The target is thermonuclease, an enzyme that cleaves nucleic acids.

Target sequence: MKHTLYTYKAIVTSVYDGDTCTVDIDLGLHTWVRGEKIRLSRINAPELRRSERPEGLKSRDFLREQISGKEITIETIKDKKGKYGRYLGEIWIKNEKGKEINVNDLLVKRGFAVYKEY

The starting design is a 73-residue minibinder: QPPIEYNLDQMINAMNTAVDKGLLSEDAEDKFINMYIPENKLYTEDQIIAKFRKEGFSDEEIDLFMRMLRALQ

Predicted complex (target, then binder):
């Protein structure tokens, strides 16, 4: 219930890496916010730099496979951006049978990200 | 002759490489990540330079980035 206060339909316009993407958010009434950055909450994907790059590219490619160019549901955590101008969010997709799948959890389940422990 | 064009992945690779080499800062990388660059499109050098200027990159940062972008092709 409380999580629906910041829930939106969105179109993914790019995937930077396995935990960062860009979306155009549908606010309804023919109104859109374009180019918002989403950092997938609770998880870390490998970086696209140095020794992590091969695994980072695999993680990015998997996330692209799931969400790029598609309509998704995002749930932003408190309607505010973090230090780097990104919203923390959960991304939801529907599978072929209409079941809601949490993409943040999917990445960890498939070995493309780990849950944050700090 | 048509202008040379680049896609988002080429730009990401150039930024990541320039930061790895210490030519650009991690703050520059964060500004780049925040730019609006839809994937699966091609961009001319002039378009890239204009986008970077609009985002507040300095002329030195843009020059370093463009040199890396060209060099990695």
């Amino acid at each position: 219930m409380k999580h629906t206060l910041y829930t939106y339909k969105a179109i993914v316009t790019s995937v930077y890496d396995g935990d960062t993407c860009t979306v155009d958010i549908d606010l309804g009434l023919h109104t859109w916010v374009r180019g918002e950055k989403i950092r997938l909450s609770r998880i870390n994907a490998p970086e696209l730099r140095r020794s992590e790059r091969p695994e980072g590219l695999k993680s990015r490619d998997f996330l692209r496979e799931q969400i790029s160019g598609k309509e998704i549901t995002i749930e932003t955590i408190k309607d505010k951006k973090g230090k780097y101008g990104r919203y923390l969010g959960e991304i939801w997709i529907k599978n072929e049978k209409g079941k809601e799948i949490n993409v943040n959890d999917l990445l960890v389940k498939r070995g493309f990200a780990v849950y944050k422990e700090y | 002759q048509p202008p040379i064009e680049y896609n988002l992945d080429q730009m990401i690779n150039a930024m990541n490489t320039a930061v790895d080499k210490g030519l650009l800062s991690e703050d520059a990388e964060d500004k780049f990540i925040n730019m609006y660059i839809p994937e699966n499109k091609l961009y001319t050098e002039d378009q890239i330079i204009a986008k970077f200027r609009k985002e507040g990159f300095s002329d030195e940062e843009i020059d370093l980035f463009m040199r890396m972008l060209r060099a990695l092709q």

The target site combines a strand surface around Y16 with many basic residues, including K37, R49, R50, R53, R60, R64 and R86. The binder meets it with two helices and a loop. All structures and effects described here come from computational prediction, not measurement.

The first variant is D30Q/M35V. In the binder's second helix, D30 rests against target Y84 and forms a salt bridge with target R86, while the backbone of loop residue M35 hydrogen-bonds to target K37. When the pair is applied, predicted binding strengthens, and this variant becomes the baseline. Q30 trades the salt bridge for a hydrogen bond, V35 keeps the backbone bond, and binder D27 gains a hydrogen bond to target Y84. Neither swap can be credited alone.

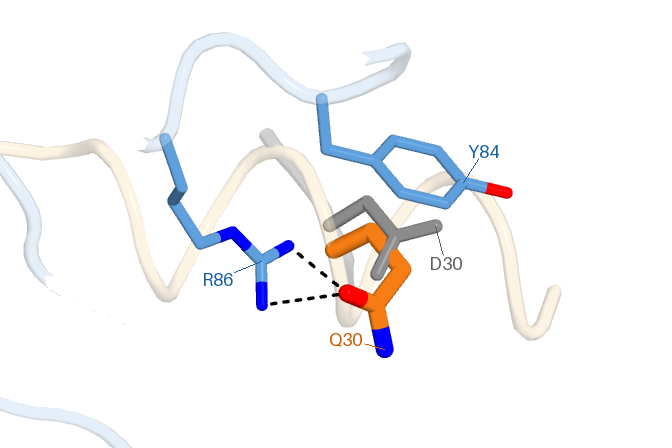
D30Q is shown with target Y84 and R86, with the old side chain gray, the new one orange and target residues blue. The close-ups each come from a single predicted structure, whose polar contacts are dashed; the text follows the consensus of the predictions, so the two can differ.

In I12M/E39L, the original I12 lies against target Y16. Loop residue E39 touches target S14, hydrogen-bonds to target T13, V15 and S68, and pairs with target R64. After these swaps, modelled affinity falls far below the baseline. No reliable pose emerges. Leucine cannot reproduce glutamate's polar contacts, though methionine may also contribute.

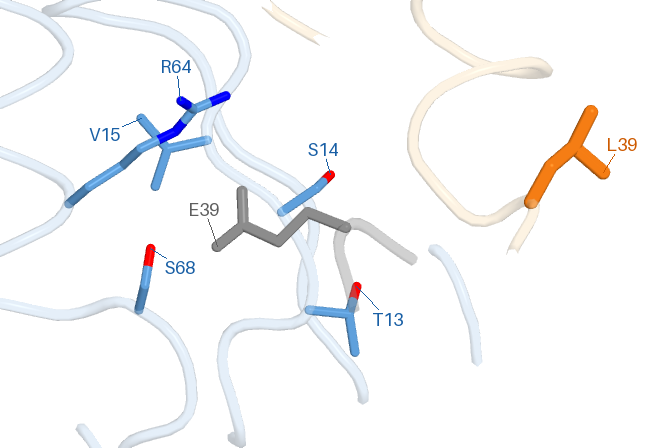
E39L is laid onto the earlier pose beside target T13, S14, V15, R64 and S68.

I12V/E39I puts beta-branched side chains at the same contacts. With these in place, the binder is expected to bind far worse. It cannot be placed with confidence. Both pairs remove the E39 carboxylate, a plausible common cause, but both also alter I12.

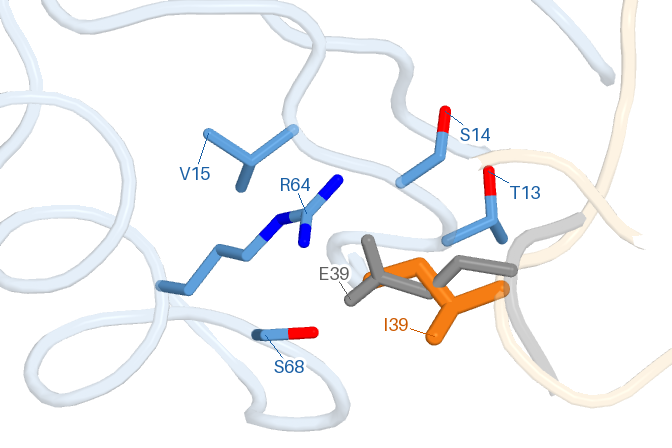
E39I is shown with target T13, S14, V15, R64 and S68.

N13D adds a charge to a first-helix residue that hydrogen-bonds to target R53. When it is applied, computed binding weakens. D13 forms a salt bridge with that arginine, but binder N16 loses its hydrogen bond to it. Two neutral amides may hold R53 better than one charged partner.

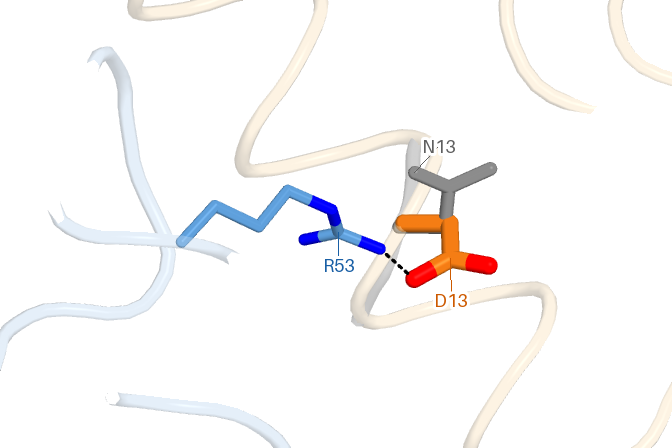
N13D appears beside target R53.

I33A trims a second-helix side chain that sits against target Y16 and R86. After this swap, the binder shows a large predicted loss in affinity. Its pose is uncertain, but alanine is probably too small to supply the nonpolar packing of isoleucine.

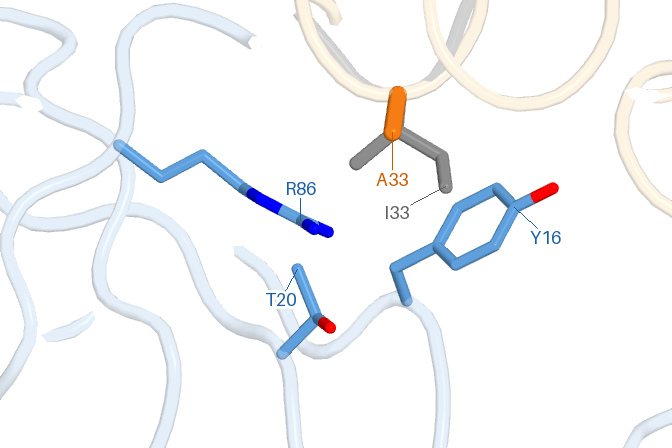
I33A is shown with target Y16, T20 and R86.

L8E/D20N alters the first helix, where L8 grazes target S14 and D20 forms salt bridges with target R49 and R50. With both swaps in place, binding is predicted to be much poorer. There is no dependable pose to inspect. Neutralizing D20, charging position 8, or both could be responsible.

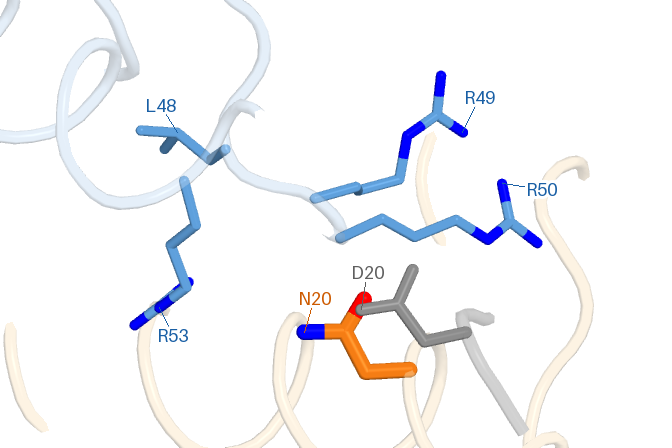
D20N is shown with target L48, R49, R50 and R53.

L8Y replaces that lightly engaged leucine with an aromatic residue. When it is applied, modelled binding strengthens greatly, and Y8 joins Q30 and V35 in the baseline. The tyrosine lies against both S14 and Y16 of the target, and binder E29 gains packing against target R49. The broad ring likely covers surface that leucine leaves open.

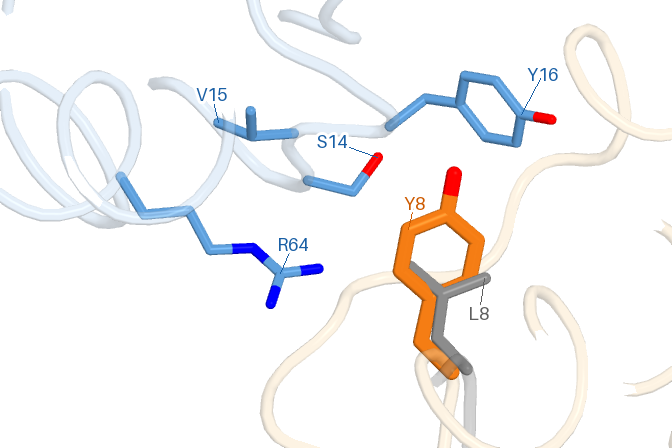
L8Y appears beside target S14, V15, Y16 and R64.

F32V shrinks a second-helix residue that leans on target Y16. After this swap, predicted affinity is about level with the baseline, which keeps F32. Valine only brushes Y16, and the binder loses the D20 salt bridge to target R50 and the V35 backbone bond to target K37. New packing of Y8 on target V15 and D20 on target R50 may compensate.

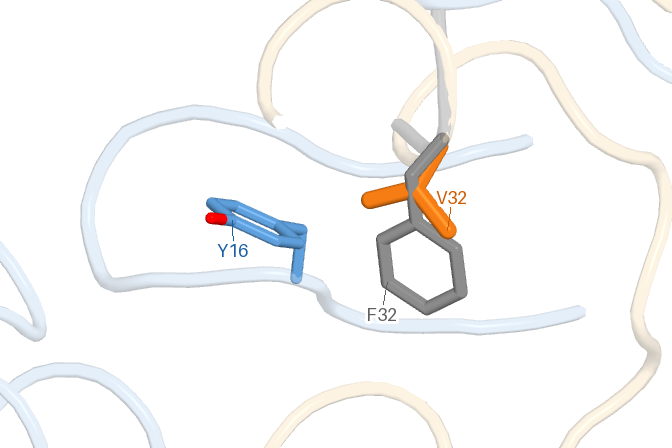
F32V is shown with target Y16.

D20L removes the acid that pairs with target R49 and R50 and hydrogen-bonds to the R50 backbone. With leucine in place, the binder is expected to bind far worse. L20 merely rests against R50, and binder V19 and E29 lose their packing on R49. The carboxylate appears to organize the contacts around this target loop.

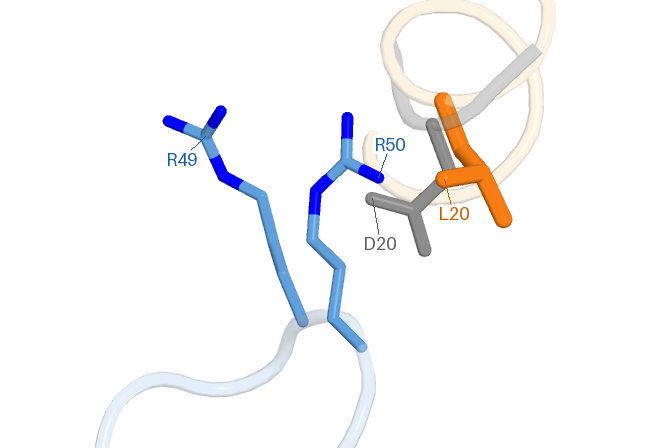
D20L appears beside target R49 and R50.

N13D/E26R repeats the swap facing target R53 and reverses the charge of E26, a second-helix partner of target R49. When both are applied, computed binding weakens sharply. No trustworthy pose results. N13D is already unfavorable alone, and repulsion between the new arginine and R49 plausibly adds to the cost.

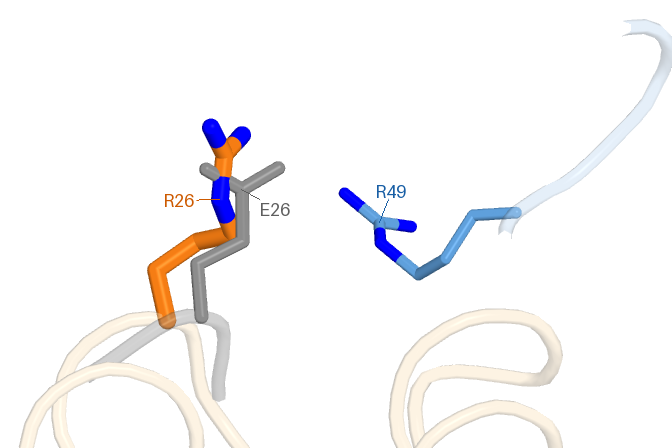
E26R is laid onto the earlier pose beside target R49.

E39N shortens and neutralizes the loop residue that reaches target V15, R64 and S68. After this swap, the binder shows a large loss in modelled affinity. N39 retains only the backbone bond to target T13 and packing on target S14. Binder D9 also loses its salt bridge to target R60, and E29 its packing on target R49. Glutamate's reach and charge probably matter, consistent with the earlier leucine and isoleucine variants.

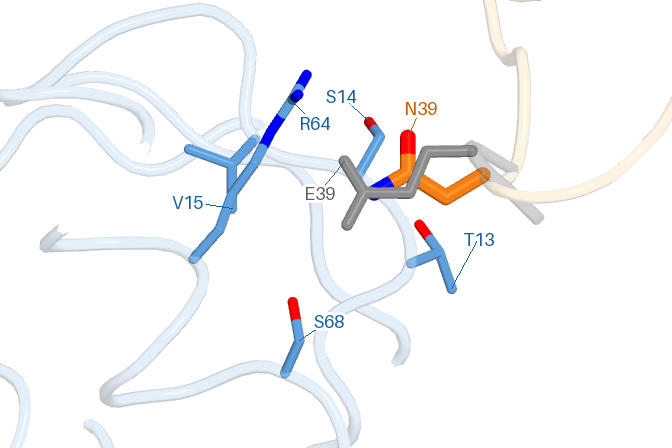
E39N is shown with target T13, S14, V15, R64 and S68.

D20Y/E29I replaces an acid on each helix. Both pair with target R49, and D20 also with target R50. With these swaps in place, predicted binding is far poorer. The pose is unresolved, but stripping negative charge from around two arginines is a likely cause.

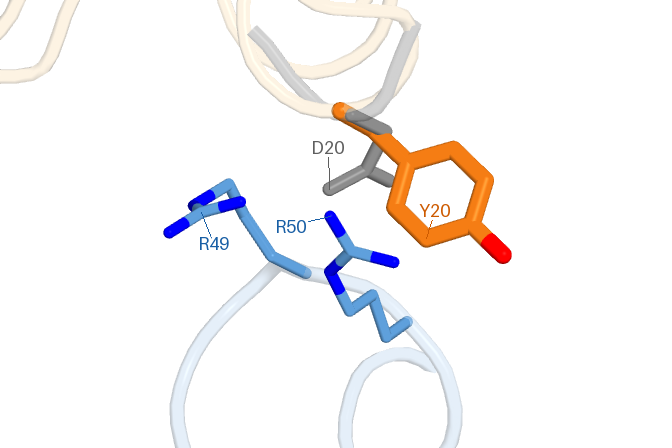
D20Y is laid onto the earlier pose beside target R49 and R50.

Q30F/V35D changes the glutamine that touches target Y84 and hydrogen-bonds to target R86, along with the valine whose backbone bonds to target K37. When the pair is applied, binding is expected to weaken greatly. The Y84 and K37 contacts at these positions survive, but the bonds to R86 vanish. Binder I33 also loses its packing on R86, and N34 its backbone bond to K37. A looser hold on R86 may explain the result, although the swaps cannot be separated.

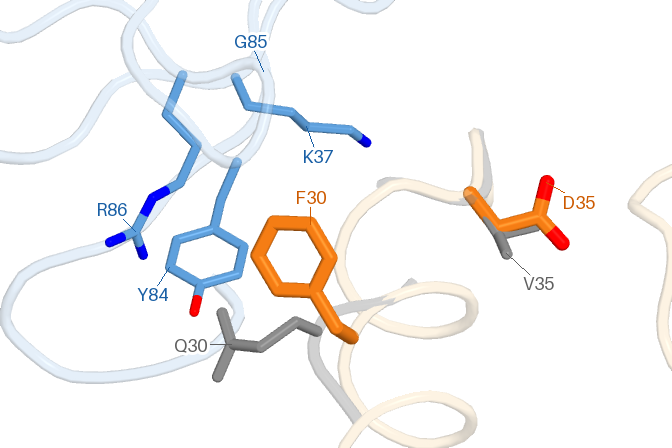
Q30F/V35D is shown with target K37, Y84, G85 and R86.

N34W enlarges the residue ending the second helix, which contacts target K37 and the backbone of target Y84. After this swap, computed affinity drops below the baseline. Tryptophan spreads over target K37, Y84 and G85, and binder D27 gains a salt bridge to target K83. However, position 34 loses its backbone bond to K37, Q30 its bonds to target R86, and E29 its packing on target R49. The added bulk seems to displace more useful contacts.

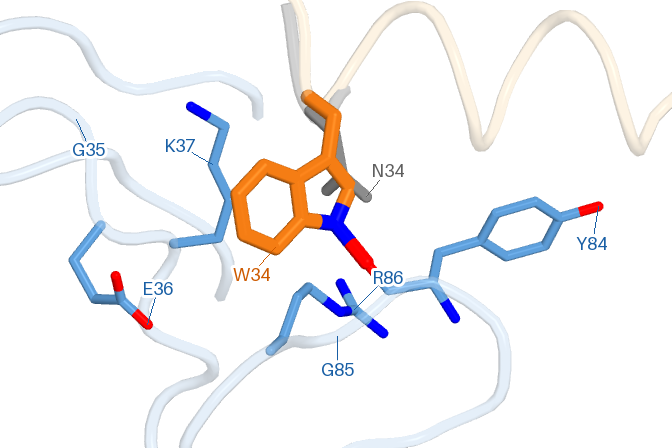
N34W appears among target residues including K37, Y84, G85 and R86.

Y8M exchanges the ring lying on target S14 and Y16 for a flexible chain. With methionine in place, the binder is predicted to bind far worse. M8 reaches S14 but not Y16, and binder Y36 loses its hydrogen bond to target D24. As with leucine, hydrophobicity alone seems insufficient.

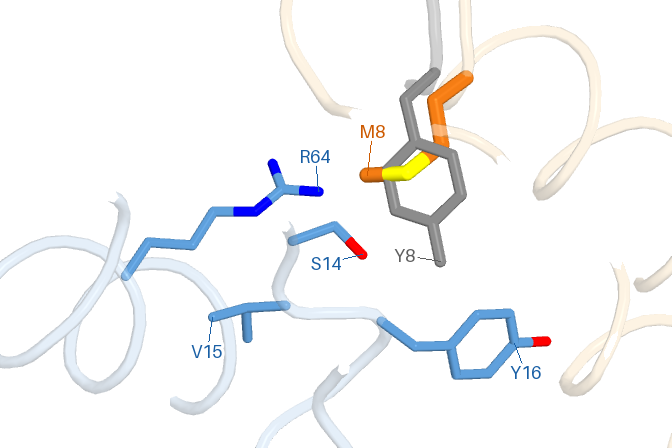
Y8M is shown with target S14, V15, Y16 and R64.

D9E lengthens the first-helix acid that bridges target R60 and R64. When it is applied, modelled binding weakens. Both salt bridges persist, and only the packing of binder E29 on target R49 is lost, so the contacts offer no clear explanation.

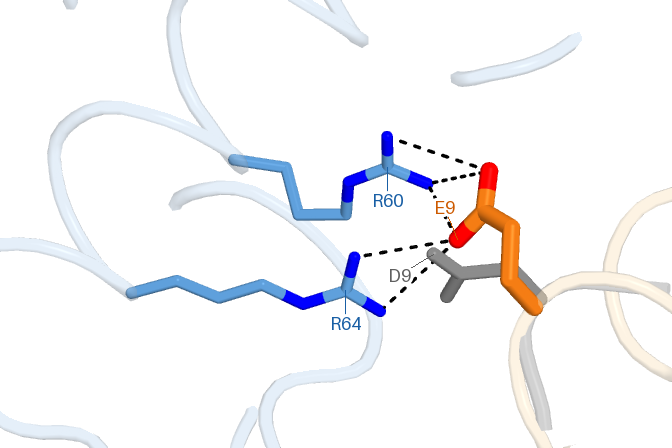
D9E appears beside target R60 and R64.

The best design overall carries L8Y/D30Q/M35V and is predicted to bind far better than the start: QPPIEYNYDQMINAMNTAVDKGLLSEDAEQKFINVYIPENKLYTEDQIIAKFRKEGFSDEEIDLFMRMLRALQ

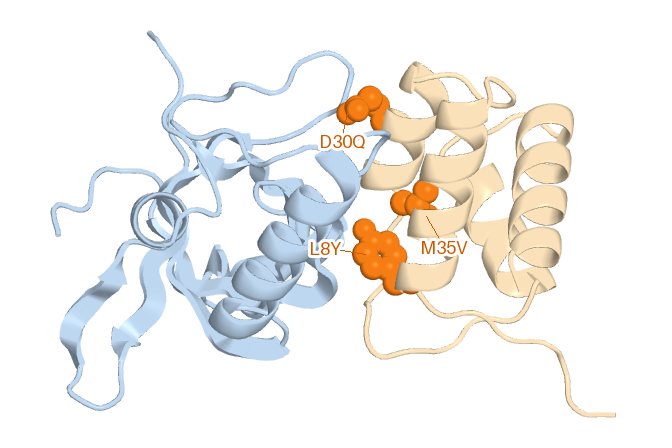
The final complex shows the target in pale blue and the binder in pale orange, with side chains that differ from the start as orange spheres.

The predictions favor a binder that packs around target Y16 and meets the surrounding arginines with well-placed acids. For packing, they prefer tyrosine at binder position 8 and the bulk of isoleucine at 33, while 32 tolerates valine. Among the acids, the clearest cases are D20, facing target R49 and R50, and E39, facing target R64. Aspartate is preferred to glutamate at 9. Only paired swaps support I12, E26, E29, Q30 and V35.

The predictions disfavor removing those acids, trimming position 33 to alanine, or giving up the ring at 8. They also favor keeping asparagine at 13 and 34, where a new salt bridge or a larger side chain comes at the expense of existing hydrogen bonds.